The target is 3-hydroxyacyl-[acyl-carrier-protein] dehydratase FabZ from Gammaproteobacteria.

Target sequence: MDFDKGKFLRAVKNVSFNEPFFQGHFPGKPIFPGVLILEAMAQATGILAFKSLGQLEPGELYYFAAVDNARFKRPVLPGDQLILEVEFIKERRGVARFRGVAKVDGEIACEADMMCARRRES

Starting minibinder sequence: SFEVVNNLFGAQIKYLAFLIEGEGPSEETVRKYAREFKEVVDRQIRKAKEEGDPNAEEIEEIGYEMLRSFARNLKRNFGVEIDFFAN

Predicted complex (target, then binder):
Amino acid sequence: MDFDKGKFLRAVKNVSFNEPFFQGHFPGKPIFPGVLILEAMAQATGILAFKSLGQLEPGELYYFAAVDNARFKRPVLPGDQLILEVEFIKERRGVARFRGVAKVDGEIACEADMMCARRRES
Amino acid sequence: SFEVVNNLFGAQIKYLAFLIEGEGPSEETVRKYAREFKEVVDRQIRKAKEEGDPNAEEIEEIGYEMLRSFARNLKRNFGVEIDFFAN
Repeated sequence: MDFDKGKFLRAVKNVSFNEPFFQGHFPGKPIFPGVLILEAMAQATGILAFKSLGQLEPGELYYFAAVDNARFKRPVLPGDQLILEVEFIKERRGVARFRGVAKVDGEIACEADMMCARRRES
Repeated sequence: SFEVVNNLFGAQIKYLAFLIEGEGPSEETVRKYAREFKEVVDRQIRKAKEEGDPNAEEIEEIGYEMLRSFARNLKRNFGVEIDFFAN
């Protein structure tokens, strides 16, 4: 059976006022870029994948294959604490699907599904 | 190798984030970035095959899944239907 019981990880990222990208990303209105939110969610997803799906074979790696259903629902600003919550959904044929949200003050700022694949490097 | 796949994933999330954060990109803009992403994927697949990369088939499979996922995101967010595999 490819279905696994729900596995979950919550992580915290503090959004610094001194990050260089705020200087060039909308002067006068610093906003944490959505691509960086998705990257943080991918990192949290990778940690969950490693803990949930068992040991990789020698020479195997998890790769991020796809992002589904991505939405940004509010800006993330300097000083915000970004709470990353990721959940394992299912795995079939070496592809694992995860659901993630990034929250600020209990409000969803970003949601997306992420798919990771197991592959052996030749 | 995995470096190619990581670069393709990075390109995918960059184009997605830019379009979605843009709030109301024109259909023309959505289709432009879809073409750009497809060109990136196709170029990496072609390069891997021409160089005899032992992972070329895997790179191709992953790249096509990324294109399918990208198309699903564009339809969901903008109502734009793209078939990357139409002739």

All structures and outcomes here are computed: a prediction of the interface, rather than an experiment, decides how each design fares.

## Step 1: I13L and I62L

Ile13, in the binder's first helix, rests against target Val35, Leu38 and Glu39, while Ile62, in its third helix, meets target Ala65. With both changed to leucine, the modelled interface improves, and the pair is kept. Leu13 trades target Val35 for Val67, Leu62 adds target Tyr63, and binder Asn77 gains a hydrogen bond to target Arg71. Leucine branches farther from the backbone, which may suit these largely nonpolar surfaces.

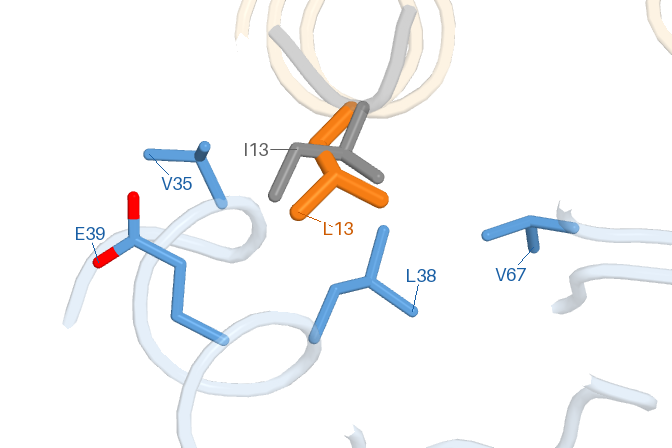
I13L beside target Val35, Leu38, Glu39 and Val67, with the old side chain gray, the new one orange and the target blue. Dashes in these pictures mark polar contacts in a single prediction; the description keeps to bonds found in a majority of the models.

## Step 2: F2L and E21Q

Phe2, in the binder's opening loop, touches target Leu61, Tyr63 and Glu121; first-helix Glu21 hydrogen-bonds to the backbone of target Gly34. This variant comes out behind in the prediction and is dropped. Leu2 retains only target Tyr63, while Gln21 preserves the bond and adds target Phe72. Lost coverage may contribute, though neither mutation is tested alone.

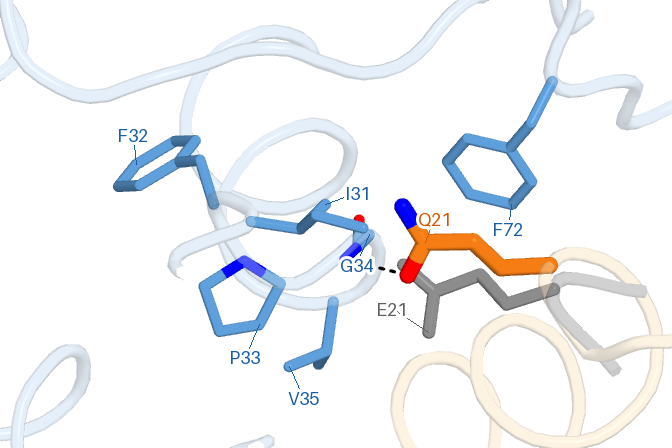
E21Q near target Gly34 and Phe72.

## Step 3: K14N and E21V

In the binder's first helix, Lys14 grazes target Val35 and Glu21 bonds to target Gly34. The pair is predicted to be severely damaging, leaving no reliable binding arrangement. Valine's side chain cannot hydrogen-bond, a plausible cost, but K14N may share the blame.

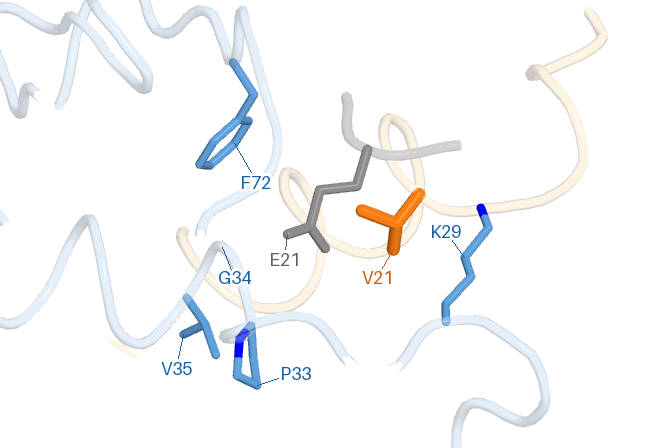
E21V overlaid on the earlier pose, near target Gly34 and Phe72.

## Step 4: F2N and I20M

Binder Phe2 covers target Leu61, Tyr63 and Glu121, and first-helix Ile20 lies against target Ala70 and Phe72. The modelled interface deteriorates, so the step 1 design stays. Met20 keeps both partners, but Asn2 makes no lasting contact, suggesting that a small polar group substitutes poorly for the ring.

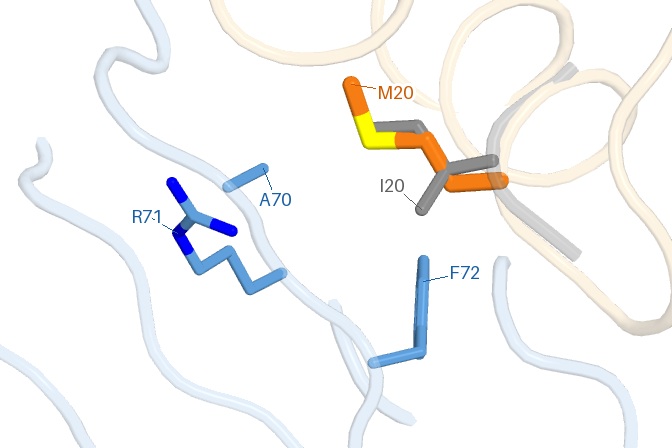
I20M beside target Ala70 and Phe72.

## Step 5: V4A and Q12L

In the binder's first helix, Val4 has no regular partner, while Gln12 touches target Ala66 and hydrogen-bonds to the backbone of target Val67. The mutations are predicted to be advantageous and are carried forward. Ala4 stays clear of the target, and Leu12 only brushes Ala66 and Val67. Binder Asn55 gains a backbone bond to target Ser122, but several other contacts disappear, so the gain has no clear explanation.

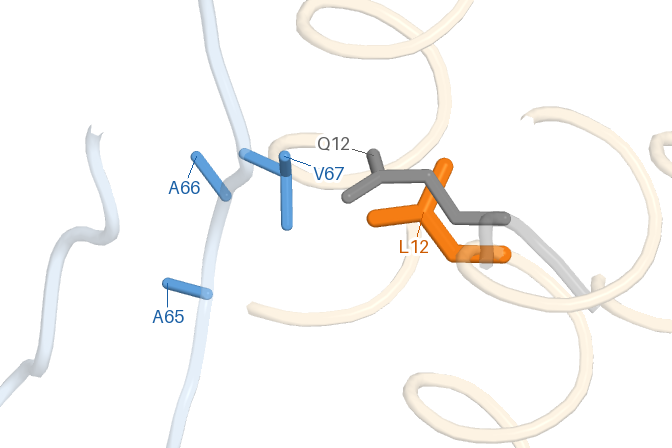
Q12L beside target Ala66 and Val67.

## Step 6: I20L and G22M

Binder Ile20 meets target Ala70 and Phe72; Gly22, in the following loop, has no consistent contact. The variant comes out ahead in the prediction and becomes the best design so far. Leu20 keeps the same partners, and Met22 stays off the target. Leucine may fit this nonpolar patch better, or replacing glycine may steady the loop.

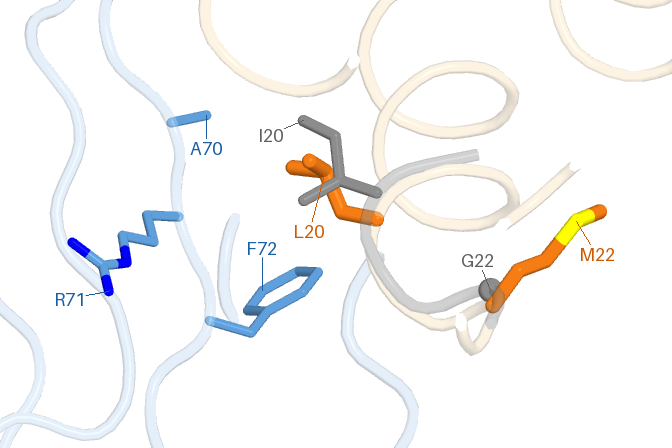
I20L and G22M, with target Ala70, Arg71 and Phe72.

## Step 7: E21Q and E58D

Binder Glu21 bonds to target Gly34 and now touches Phe72, while third-helix Glu58 leans on target Arg119. The pair is predicted to be tolerated, bringing no clear gain, and is not adopted. Gln21 retains both contacts, and Asp58 forms a salt bridge with target Arg119. Hydrogen bonding may matter more than charge at position 21.

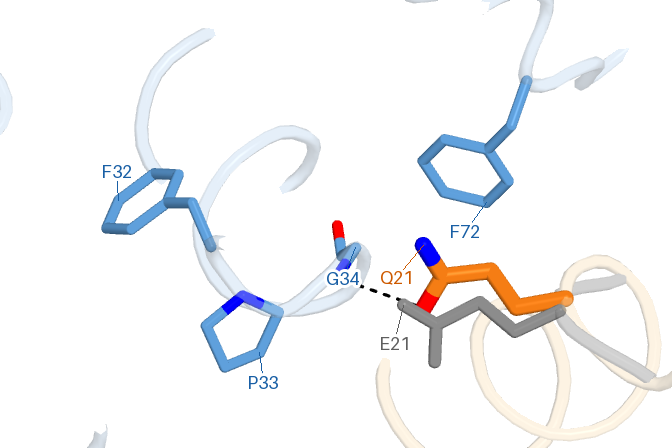
E21Q beside target Gly34 and Phe72.

## Step 8: E65R and R72Q

On the binder's third helix, Glu65 skims target Ala65 and Arg72 forms a salt bridge with target Asp68. The modelled interface deteriorates sharply, and the binder cannot be placed with confidence. Neutral glutamine gives up the charge pairing, although the charge reversal at position 65 could also be responsible.

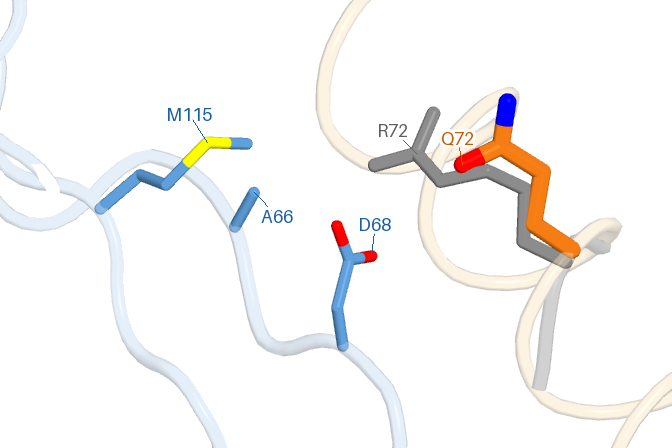
R72Q overlaid on the earlier pose, near target Asp68.

## Step 9: S1N and N73R

Ser1, at the binder's tip, lightly contacts target Glu121; third-helix Asn73 hydrogen-bonds to the backbone of target Val67, Asn69 and Ala70. The variant falls far behind in the prediction, with no dependable pose. Arginine is probably too long to reproduce asparagine's close bonds, though S1N is not ruled out.

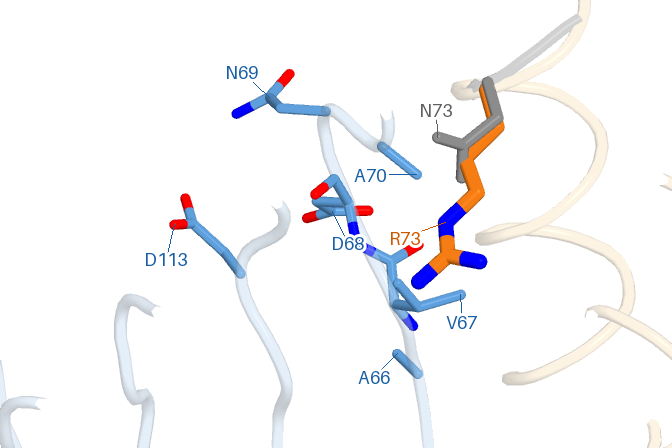
N73R overlaid on the earlier pose, near target Val67, Asn69 and Ala70.

## Step 10: F2L and R76G

Binder Phe2 now touches target Tyr63, Arg119 and Glu121, its backbone also bonding to Glu121, and third-helix Arg76 rests on target Asn69. The modelled interface holds about level, and the step 6 design stays. Leu2 keeps only target Tyr63, and Gly76 just grazes target Arg71. These contacts appear dispensable here, which cautions against blaming F2L alone for step 2.

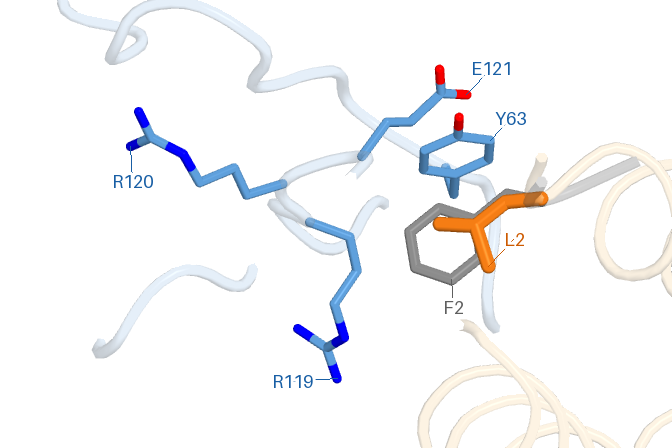
F2L beside target Tyr63, Arg119 and Glu121.

## Step 11: F9P and E21R

In the binder's first helix, Phe9 lies against target Phe64 and Ala66, while Glu21 engages target Gly34 and Phe72. The prediction finds the pair heavily damaging and yields no trustworthy complex. Proline removes the aromatic ring and tends to break helices; arginine reverses a charge and adds length. Either could be enough.

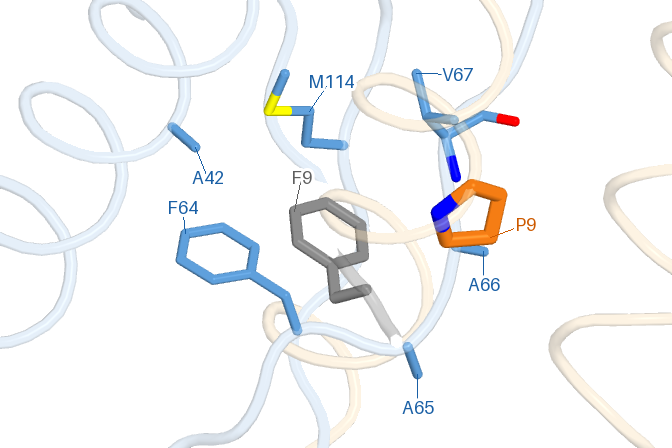
F9P overlaid on the earlier pose, near target Phe64 and Ala66.

## Step 12: L13V and L16K

Binder Leu13 sits against target Leu38, Glu39 and Val67, and Leu16, a turn along, skims target Val67 and Ala70. This design comes out far behind, its predicted placement uncertain. Valine shortens the reach and lysine brings charge to a nonpolar patch, so both may weaken the packing.

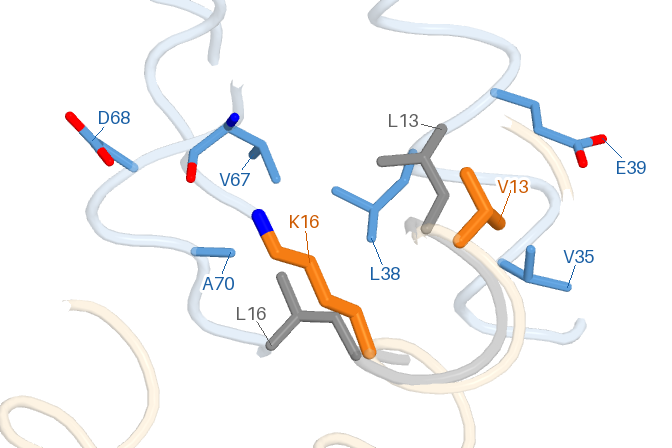
L13V and L16K overlaid on the earlier pose, near target Leu38, Val67 and Ala70.

## Step 13: S69F and R72K

Third-helix Ser69 touches target Ala66 and bonds to the backbone of target Val67; binder Arg72 pairs with target Asp68. The modelled interface deteriorates badly, with no convincing docking. Phenylalanine loses the hydroxyl and probably crowds the target strand, while lysine keeps the charge but changes its geometry.

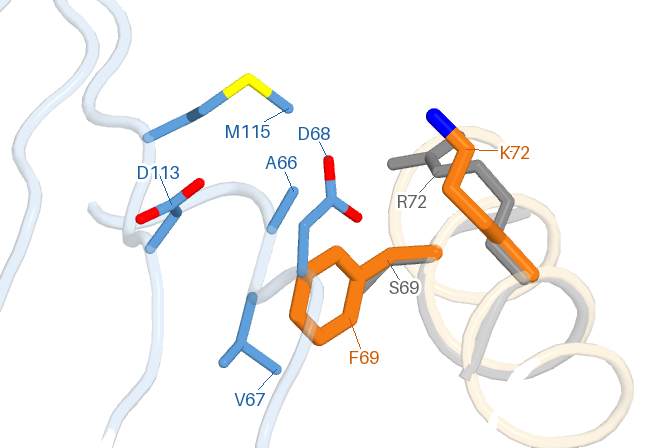
S69F and R72K overlaid on the earlier pose, near target Ala66, Val67 and Asp68.

## Step 14: E21I and L62A

Binder Glu21 engages target Gly34 and Phe72, and binder Leu62 now leans on target Arg119. The mutations are predicted to be damaging. Ile21 loses the hydrogen bond and only brushes those partners, while Ala62 makes faint contact with target Tyr63. Both losses could contribute.

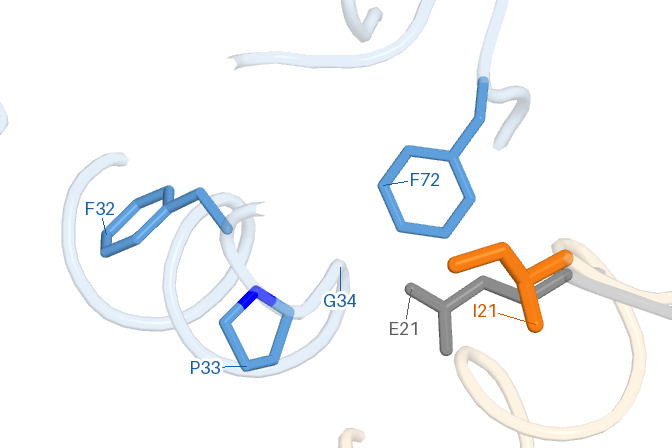
E21I beside target Gly34 and Phe72.

## Step 15: E21Y and R76D

Binder Glu21 bonds to target Gly34, and binder Arg76 rests on target Asn69. The variant comes out behind in the prediction. Tyr21 spreads over target Ile31, Pro33, Gly34 and Phe72 and bonds to the Phe32 backbone instead; Asp76 scarcely reaches target Asn69. Broader contact may not replace the original bond, or Asp76 may be unwelcome near target Asp68.

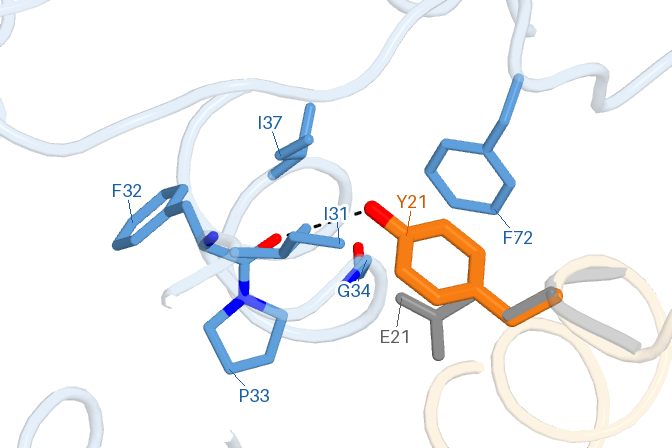
E21Y among target Ile31, Phe32, Pro33, Gly34 and Phe72.

## Step 16: F2L and E65N

Binder Phe2 contacts target Tyr63, Arg119 and Glu121, while binder Glu65 skims target Ala65. The modelled interface deteriorates greatly, leaving the pose in doubt. Since F2L was tolerated in step 10, suspicion falls on E65N or the combination. Glu65's slight contact does not explain this, though asparagine's weaker helix preference might.

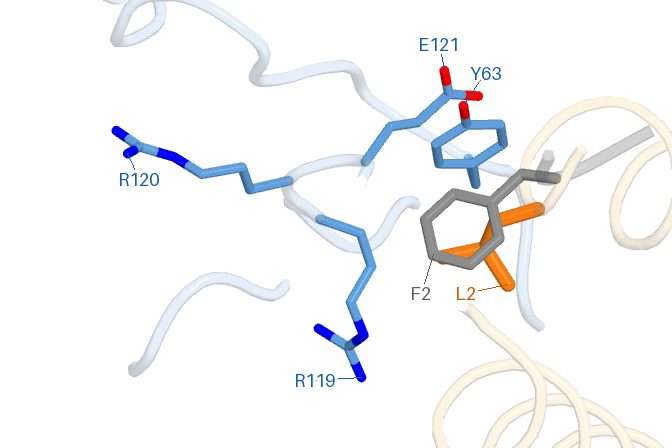
F2L overlaid on the earlier pose, near target Tyr63, Arg119 and Glu121.

## Step 17: L12M and L13S

Binder Leu12 touches target Val67, and Leu13 meets target Leu38, Glu39 and Val67. The pair is predicted to be very damaging. Met12 adds target Ala66, but Ser13 only grazes target Val35 and Leu38. Losing hydrophobic bulk at position 13 is the likelier cause, consistent with step 12.

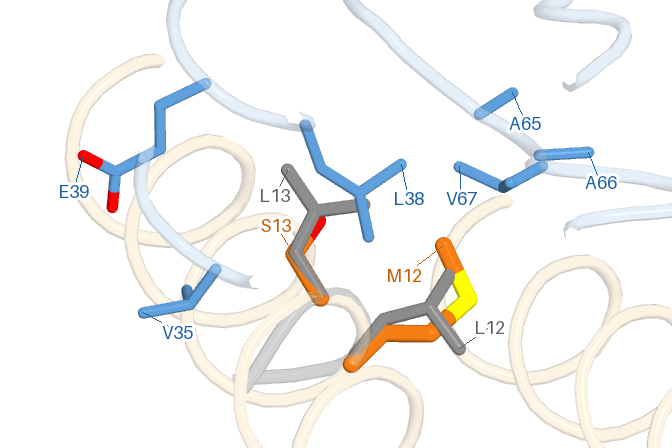
L13S and L12M near target Val35, Leu38, Ala66 and Val67.

## Step 18: F2R and A17L

Binder Phe2 lies along target Tyr63, Arg119 and Glu121; first-helix Ala17 nestles against target Gly34, Val35 and Phe72. The variant ends far behind in the prediction, without a credible pose. Leucine may overfill alanine's space, and Arg2 could repel target Arg119.

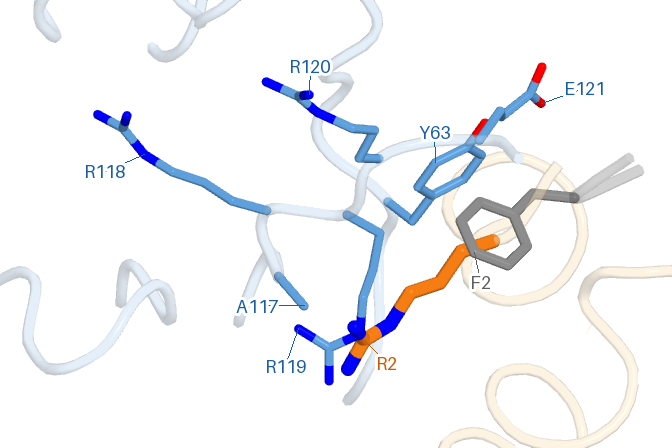
F2R overlaid on the earlier pose, near target Tyr63, Arg119 and Glu121.

## What the target wants

The best design overall comes from step 6 and carries V4A, Q12L, I13L, I20L, G22M and I62L. Its predicted interface is confident and far better than the starting one.

Final sequence: SFEAVNNLFGALLKYLAFLLEMEGPSEETVRKYAREFKEVVDRQIRKAKEEGDPNAEEIEELGYEMLRSFARNLKRNFGVEIDFFAN

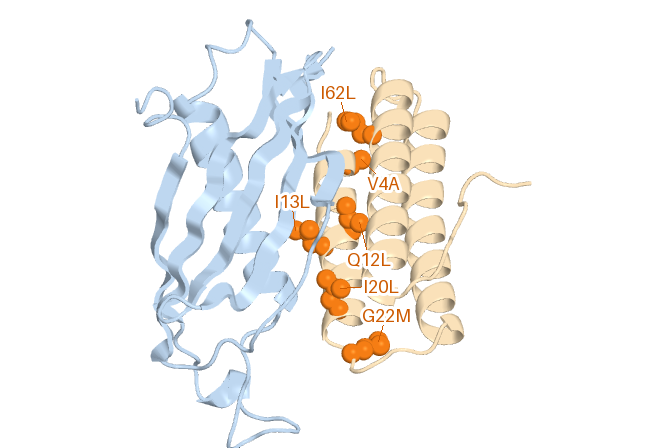
The final complex, with the target pale blue, the binder pale orange and the changed side chains as orange spheres.

Because mutations came in pairs, preferences at single positions remain inferences. The predictions favor a hydrophobic face on the binder's first helix: Phe9 against target Phe64 and Ala66, Leu12 and Leu13 around target Val67, small Ala17 by target Val35, and Leu20 against target Phe72. Position 21 appears to need glutamate or glutamine to bond with the backbone of target Gly34.

On the binder's third helix, they favor compact hydrogen-bonding Ser69 and Asn73 along the target backbone from Val67 to Ala70, Arg72 opposite target Asp68, and retaining Leu62 and Glu65. Binder positions 2, 58 and 76 allow some variation. The predictions argue against shrinking Leu13, putting proline or lysine into the hydrophobic face, and adding bulk at binder positions 17, 69 or 73.